# Redesigning a nanobody against an archaeal winged helix-turn-helix regulator

The target was a winged helix-turn-helix transcriptional regulator from a Candidatus Bathyarchaeota archaeon, possibly just one domain of it.

Target sequence: MKLNDEDLKFAQKLRTFNEPLTLDEISERIGRSKTEVEKRMSRLVKADVVKVFIRQNDKGKLVAKYVIL

Starting nanobody (both chains are numbered sequentially): QVQLVESGGGLVQAGGSLRLSCAASGRTSSIYIYGWFRQAPGKEREFVAAIMVSVDRTYYADSVKGRFTISRDNAKNTVYLQMNSLKPEDTAVYYCAAIWREYYGGTTIEEDYWGQGTQVTVSS

Computed backbone of the complex, before any changes:
């Protein structure tokens, strides 16, 4: 899967974060809508640039965390 | 609004195989991740495997990588865990889980759902 210029810019911003983040945390830090972030992150996952893993947060709730590879 | 029901657990000899199933019902179209977790007596619940629905990507705990395979049947709203080369340390209650996510006018709602669990016992 080929990434477009917006995907590559998004990935470069992600590389500035050195910790796993939820979609909501990414949305907050990058200043983009949650819908846009979800679409972009899905593309990065399909391209194997980002991986996801599941964690329980401090409240015991399941969350998906995204990490740039 | 989502129910998850596991099946397929049982007693198996070390080196054997089992296939777990997780049938989802209710508002399943907004589930974006299915997962399997397990809990052995006296231990904390631990992650086993996950599958992302829309991007068809799978992830595994290191302890099961290469032995377990998570898969999904879209038509049946069912997720599977194929467990091969089973070891006594795989003995646990296995739970199916799902993360449900929807958008309402720019607001995100995420909820998690859990099955009641199915026992897997691996004898030496």

All structures and binding effects described here were computed, not measured.

Round 1. The binder's tyrosine 32 was changed to asparagine and aspartate 112 to tryptophan. Tyr32 had grazed the target's Ala64 and Tyr66, while Asp112 had rested against its Lys61 and Leu62 and hydrogen-bonded to the Leu62 backbone. After these replacements, the binder was predicted to bind more loosely. Asn32 hydrogen-bonded to the target's Glu38, but Trp112 bonded to the Gly60 backbone instead, and the binder's Glu110 lost its backbone bond to Lys61. Disturbing this target strand may have outweighed the gains.

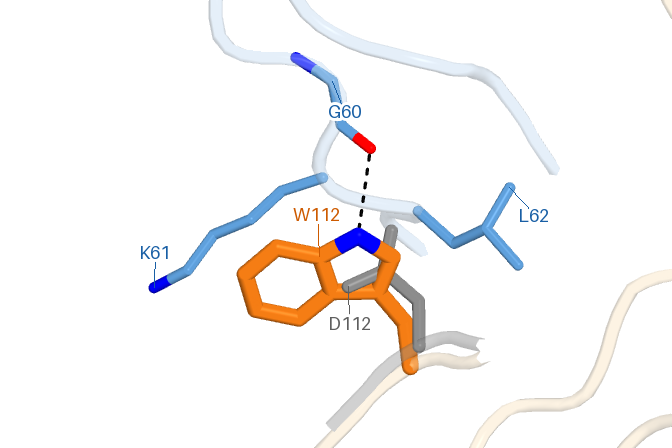
Aspartate 112 to tryptophan beside Gly60, Lys61 and Leu62, with the old side chain gray, the new one orange and target residues blue. Throughout, dashed lines are the polar contacts of just the one model drawn; the text goes by what most predictions agree on, which may be fewer bonds.

Round 2. The binder's aspartate 112, partner of the target's Leu62 backbone, was changed to isoleucine alone. In terms of predicted binding, this was a large step backward from the starting design. The complex could no longer be modelled reliably. Isoleucine's side chain cannot form hydrogen bonds, so a polar anchor was probably lost.

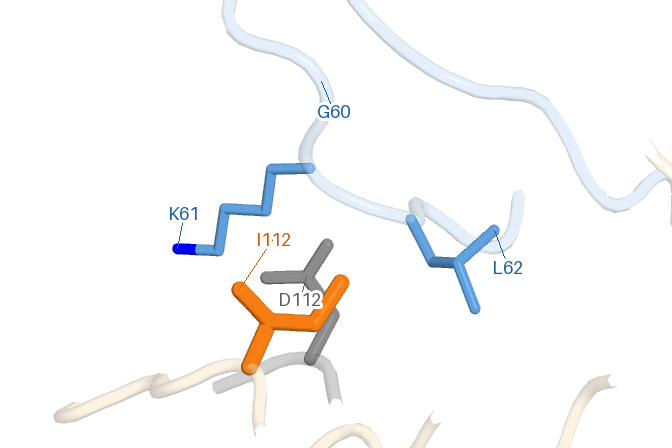
Aspartate 112 to isoleucine, with the target's Gly60, Lys61 and Leu62.

Round 3. The binder's valine 55 was changed to phenylalanine and threonine 108 to arginine. Val55 had sat against the target's Ser42 and Lys46, and Thr108 had brushed its Asp24 and Lys34. The pair weakened predicted affinity. Phe55 traded Lys46 for Val45. Arg108 contacted the target's Leu23 and formed a salt bridge with Asp24, but the binder's Arg101 lost both, suggesting that the arginines competed for one site.

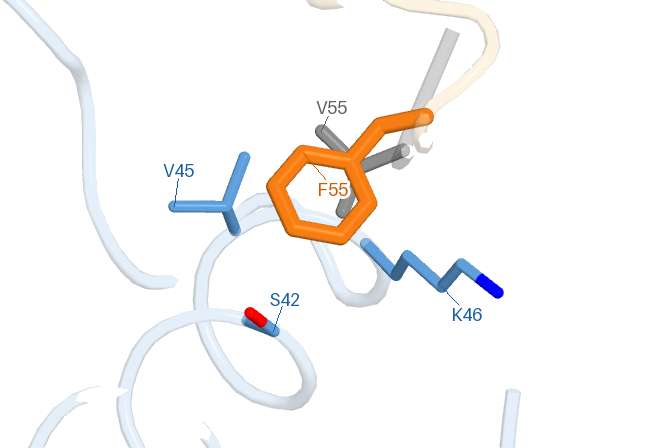
Valine 55 to phenylalanine, with the target's Ser42, Val45 and Lys46.

Round 4. The binder's serine 54 was changed to aspartate and tyrosine 59 to proline. Ser54 had lain just within reach of the target's Ser42, while Tyr59 had covered its Lys51 and Val52 and hydrogen-bonded to the Val52 backbone. Afterward, the binder was expected to bind less tightly, and its placement was uncertain. Proline lacks both the aromatic ring and a backbone NH and suits strands poorly, though the new charge at 54 could also have contributed.

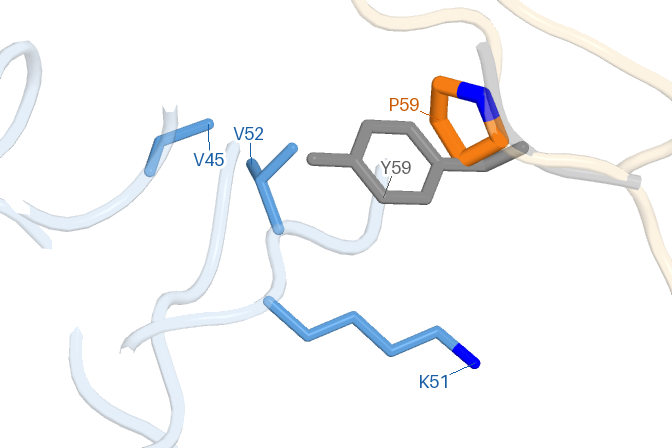
Tyrosine 59 to proline, with the target's Val45, Lys51 and Val52.

Round 5. The binder's arginine 101 was changed to tyrosine. It had leaned on the target's Leu23 and formed salt bridges with Asp24 and Glu38. For predicted binding, this was a step backward. Tyr101 hydrogen-bonded to the target backbone at Lys34 and Thr35 and took over the packing of the binder's Tyr103 against Lys34 and Glu38. A neutral ring apparently could not replace a positive charge between acidic residues.

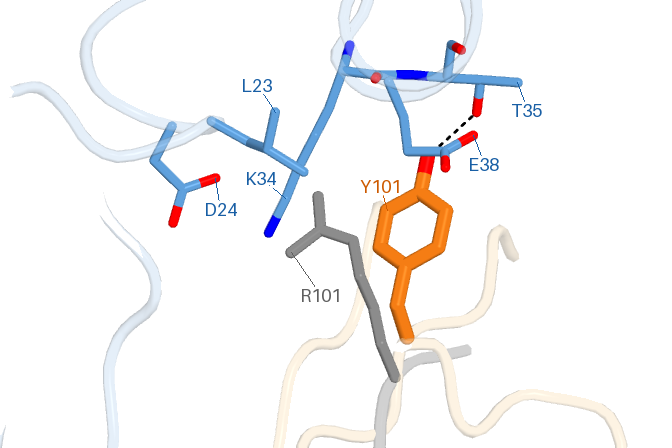
Arginine 101 to tyrosine, with the target's Leu23, Asp24, Lys34, Thr35 and Glu38.

Round 6. The binder's glycine 106, in CDR3 and only glancing the target's Lys34, was changed to proline. This greatly improved predicted affinity, and the variant became the best design so far. Pro106 made the same faint contact. Elsewhere, the binder's Ala50 met the target's Ile54, and its Glu110 approached the like-charged Asp24. These shifts hardly explained the gain; proline may have stiffened the loop in a shape suited to binding.

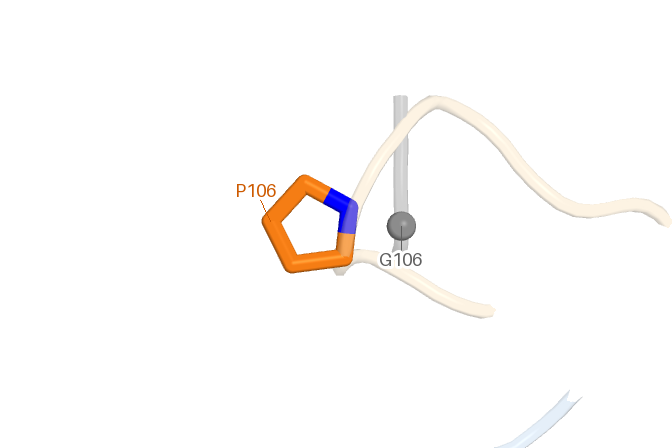
Glycine 106 to proline, with no target residue close enough to be drawn.

Round 7. With Pro106 kept, the binder's arginine 57 was changed to glycine and glutamate 110 to proline. Arg57 had touched the target's Val45 and Lys46, hydrogen-bonded to the Lys46 backbone and paired with Asp48. Glu110 had made a backbone bond to the target's Lys61. After these replacements, the binder was predicted to bind far more loosely, with no dependable arrangement on the target. Glycine removed a salt bridge and proline restricted the backbone; either could have been responsible.

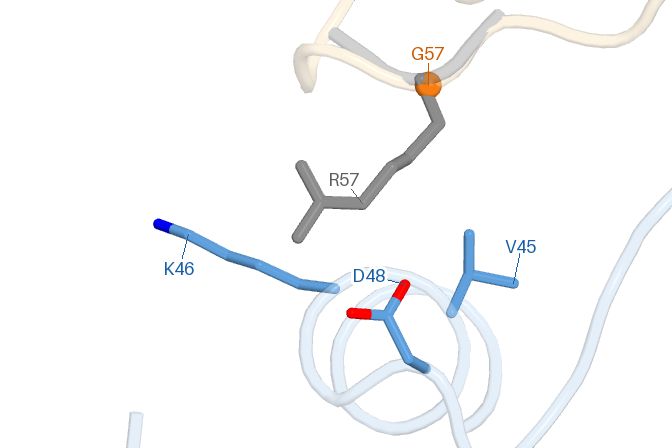
Arginine 57 to glycine, laid onto the earlier design's pose, with the target's Val45, Lys46 and Asp48.

Round 8. The binder's glycine 35 was changed to phenylalanine and arginine 101 to glutamine. Gly35 had skimmed the target's Ile54, and Arg101 had engaged its Leu23 and Asp24. In predicted binding, this fell far below the best design so far, and no trustworthy complex emerged. Glutamine lacked the charge to pair with Asp24, and a ring at 35 may have crowded its neighbors.

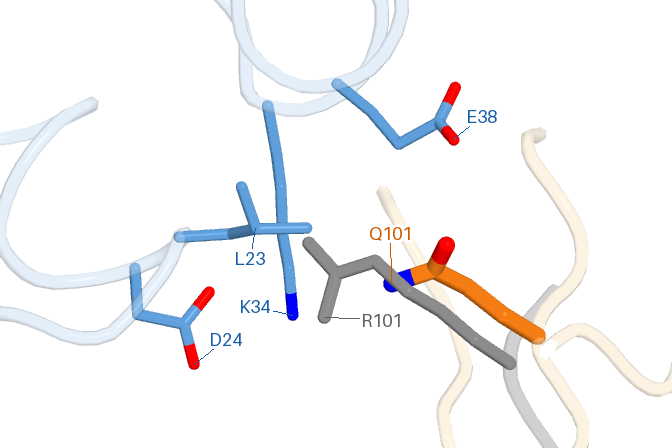
Arginine 101 to glutamine, with the target's Leu23, Asp24, Lys34 and Glu38.

Round 9. The binder's tyrosine 32, then resting on the target's Ala64, was changed to arginine, and arginine 57, which met its Val45, Lys46 and Asp48, to lysine. The pair improved predicted affinity and joined Pro106 in the best design so far. Arg32 lay against the target's Glu38 and formed a salt bridge with it, while Lys57 gave up Lys46 but kept Val45 and the Asp48 bridge. The added charge pair was a plausible cause, although neither replacement was tested alone.

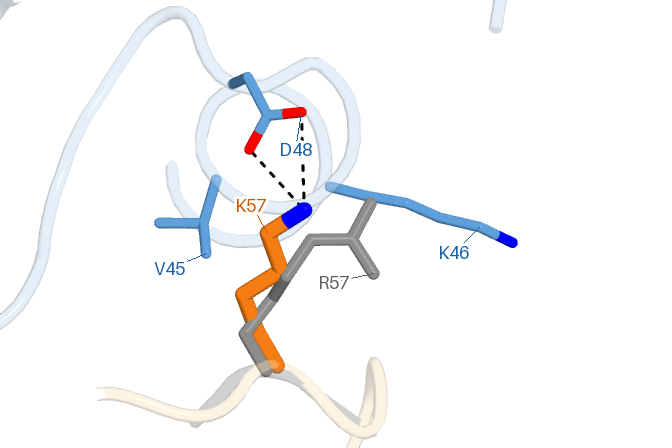
Arginine 57 to lysine, with the target's Val45, Lys46 and Asp48.

Round 10. The binder's arginine 32, paired with the target's Glu38, was changed back to tyrosine, and serine 54, faintly touching its Ser42, to alanine. Afterward, the binder was expected to bind much more loosely. Tyr32 only grazed the target's Leu23, Ala64 and Tyr66, Ala54 made no lasting contact, and the binder's Ile99 left the target's Ile54. This fitted a role for the Glu38 bridge without excluding one for the serine.

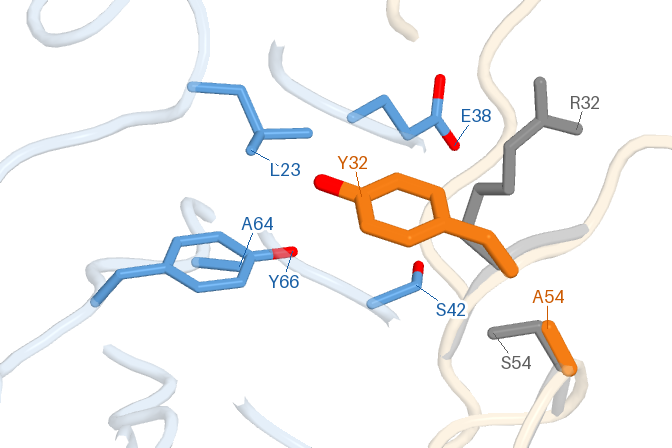
Arginine 32 to tyrosine and serine 54 to alanine, with the target's Leu23, Glu38, Ser42, Ala64 and Tyr66.

Round 11. The binder's glycine 35, at the edge of the target's Ile54, was changed to leucine, as was tyrosine 103. Tyr103 had covered the target's Lys34, Thr35 and Glu38, hydrogen-bonding to Glu38 and the Lys34 backbone. In terms of predicted binding, this was a step backward. Leu103 kept only the packing on Lys34 and Thr35. Leu35 reached Ile54, but the binder's Ile33 and Phe37 lost it, so the added bulk may have displaced useful contacts.

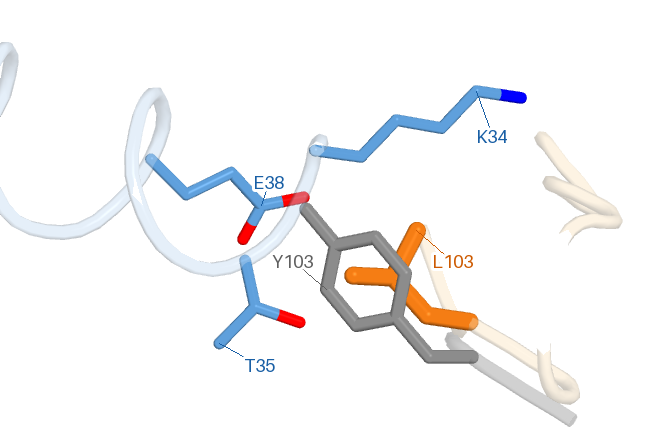
Tyrosine 103 to leucine, with the target's Lys34, Thr35 and Glu38.

Round 12. The binder's threonine 108, in light contact with the target's Asp24 and Lys34, was changed to isoleucine, and glutamate 110, backbone-bonded to its Lys61, to valine. The pair sharply weakened predicted affinity. Ile108 settled against Lys34, but Val110 lost the Lys61 bond, and the binder's Ile99 slipped off the target's Ile54. Branched hydrophobic residues may have suited these charged surroundings poorly or reshaped CDR3.

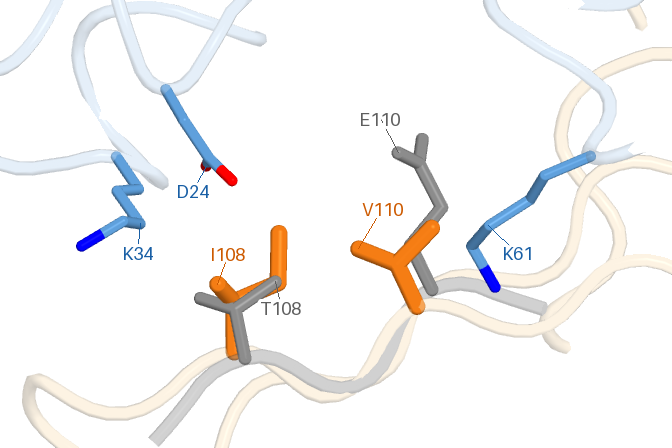
Threonine 108 to isoleucine and glutamate 110 to valine, with the target's Asp24, Lys34 and Lys61.

Round 13. The binder's isoleucine 33, lying on the target's Ile54, was changed to methionine, and arginine 101, which bridged its Asp24 and Glu38, to phenylalanine. After these replacements, the binder was predicted to bind more loosely. Met33 kept Ile54 and added the target's Val52, while Phe101 pressed against Leu23 and Glu38. As in round 5, a ring supplied packing, but the missing salt bridges probably mattered more.

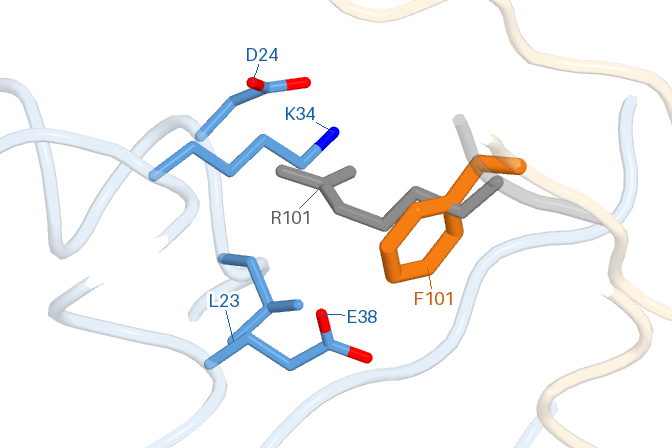
Arginine 101 to phenylalanine, with the target's Leu23, Asp24, Lys34 and Glu38.

Round 14. The binder's valine 55, against the target's Ser42 and Lys46, was changed to tyrosine. For predicted binding, this was a retreat from the best design so far. Tyr55 kept both contacts and reached the target's Met1, but the binder's Met52 shifted and its Ile99 lost the target's Ile54. Together with round 3, this suggested that a ring fitted this helix surface less well than compact valine.

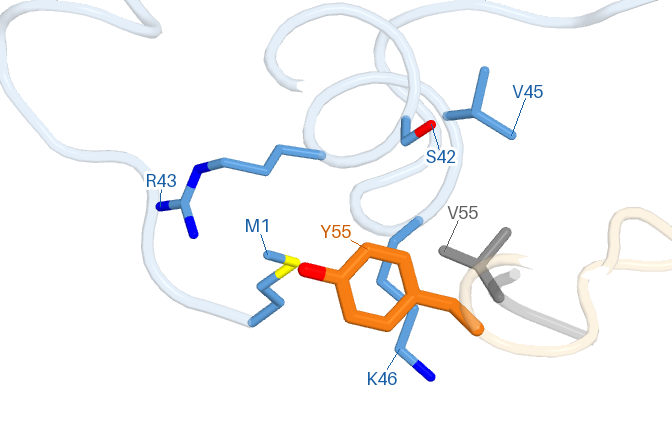
Valine 55 to tyrosine, with the target's Met1, Ser42, Arg43, Val45 and Lys46.

Round 15. The binder's serine 30 was changed to asparagine and isoleucine 31 to valine. Neither CDR1 residue had touched the target consistently. The pair weakened predicted affinity. The new residues also stayed clear of the target, so their contacts offered no explanation. The binder's Met52 moved and its Ile99 again left the target's Ile54, hinting at an indirect effect through loop shape.

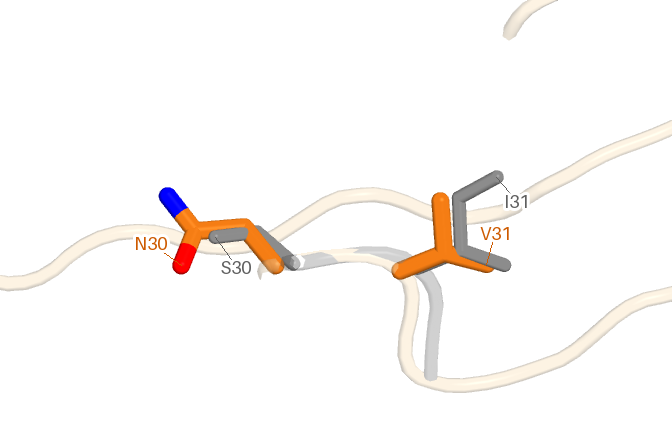
Serine 30 to asparagine and isoleucine 31 to valine, with no target residue close enough to be drawn.

Round 16. The binder's arginine 101, engaged with the target's Leu23, Asp24 and Glu38, was changed to serine. Afterward, the binder was expected to bind far more loosely. Ser101 held no stable contact, and the binder's Arg32 also lost Glu38. Serine offered neither charge nor reach, which may explain why it fared worse than the aromatic replacements.

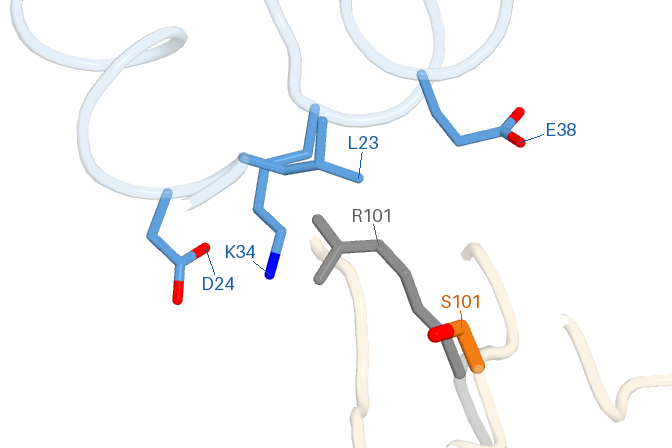
Arginine 101 to serine, with the target's Leu23, Asp24, Lys34 and Glu38.

Round 17. The binder's arginine 32, paired with the target's Glu38, was changed to glutamine, and isoleucine 99, nestled among its Ile54, Leu62, Val63 and Ala64, to valine. In terms of predicted binding, this was a large step backward. Gln32 merely brushed Glu38, Val99 kept only Leu62, and the binder's Arg101 lost the target's Leu23 and Asp24. Charge pairing and hydrophobic fit both seemed to suffer, and their shares could not be separated.

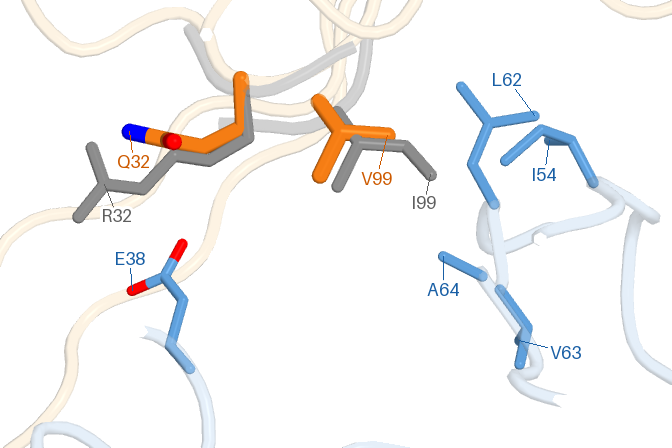
Isoleucine 99 to valine and arginine 32 to glutamine, with the target's Glu38, Ile54, Leu62, Val63 and Ala64.

Round 18. The binder's aspartate 112, still hydrogen-bonded to the target's Leu62 backbone, was changed to leucine. This greatly weakened predicted affinity and left the binder's position unresolved. Leucine resembles aspartate in shape, so the result pointed to polarity as the missing property. Tryptophan, which had found another backbone bond in round 1, had been part of a milder loss.

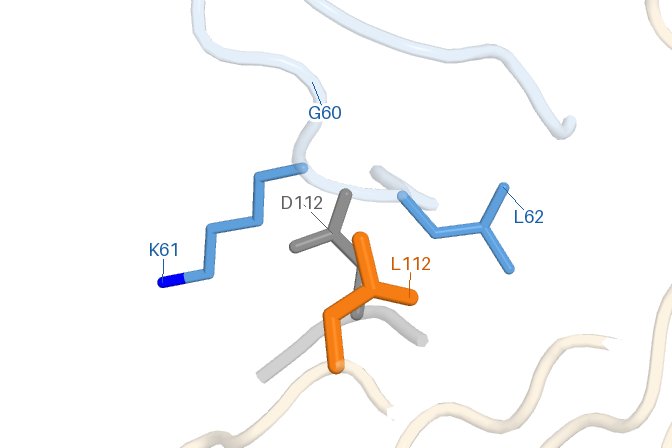
Aspartate 112 to leucine, with the target's Gly60, Lys61 and Leu62.

Round 19. The binder's tyrosine 103, spread over the target's Lys34, Thr35 and Glu38, was changed to valine, and threonine 108, lightly touching its Asp24 and Lys34, to serine. After these replacements, the binder was predicted to bind about as before, and they were not kept. Val103 touched only Lys34, but Ser108 hydrogen-bonded to Asp24 and Lys34, and the binder's Pro106 gained a backbone bond to Lys34. These bonds may have offset the lost ring.

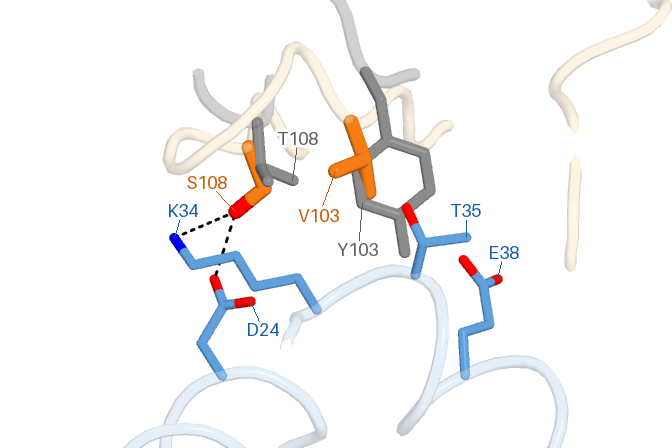
Tyrosine 103 to valine and threonine 108 to serine, with the target's Asp24, Lys34, Thr35 and Glu38.

The best design overall came from round 9 and carried tyrosine 32 to arginine, arginine 57 to lysine and glycine 106 to proline. It was predicted to bind far better than the starting nanobody, with a confidently modelled interface.

Final design: QVQLVESGGGLVQAGGSLRLSCAASGRTSSIRIYGWFRQAPGKEREFVAAIMVSVDKTYYADSVKGRFTISRDNAKNTVYLQMNSLKPEDTAVYYCAAIWREYYGPTTIEEDYWGQGTQVTVSS

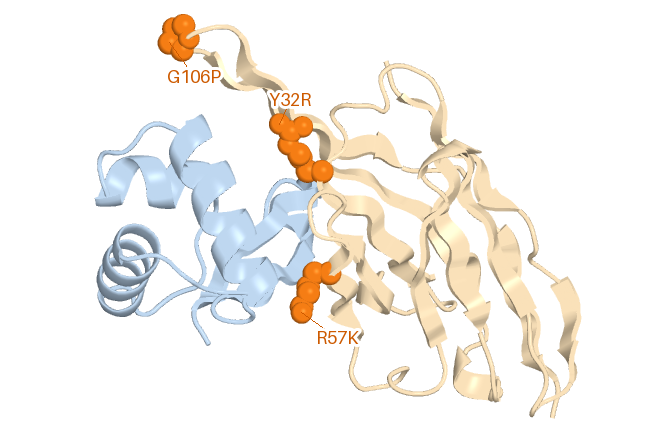
The whole final complex, with the target pale blue, the binder pale orange and side chains differing from the start as orange spheres.

For this target, the predictions favored positive charge facing its acidic residues: the binder's Arg101 at Asp24 and Glu38, Arg32 at Glu38, and lysine or arginine at 57 beside Asp48. The target's strands called for hydrophobic partners, with the binder's Ile33, Phe37, Phe47, Ala50 and Ile99 around Ile54, Trp114 on Leu62, and Tyr59 over Lys51 and Val52. The binder's Asp112 and Glu110 supplied hydrogen bonds to the neighboring Leu62 and Lys61.

The predictions also favored proline at binder position 106 and compact valine at 55, while Tyr103 appeared replaceable when serine stood at 108. They argued most directly against neutral residues at 101, aliphatic residues at 112 and a ring at 55. Paired replacements further cautioned against bulk at 35, a shorter side chain at 99, and new contacts that merely displace existing ones.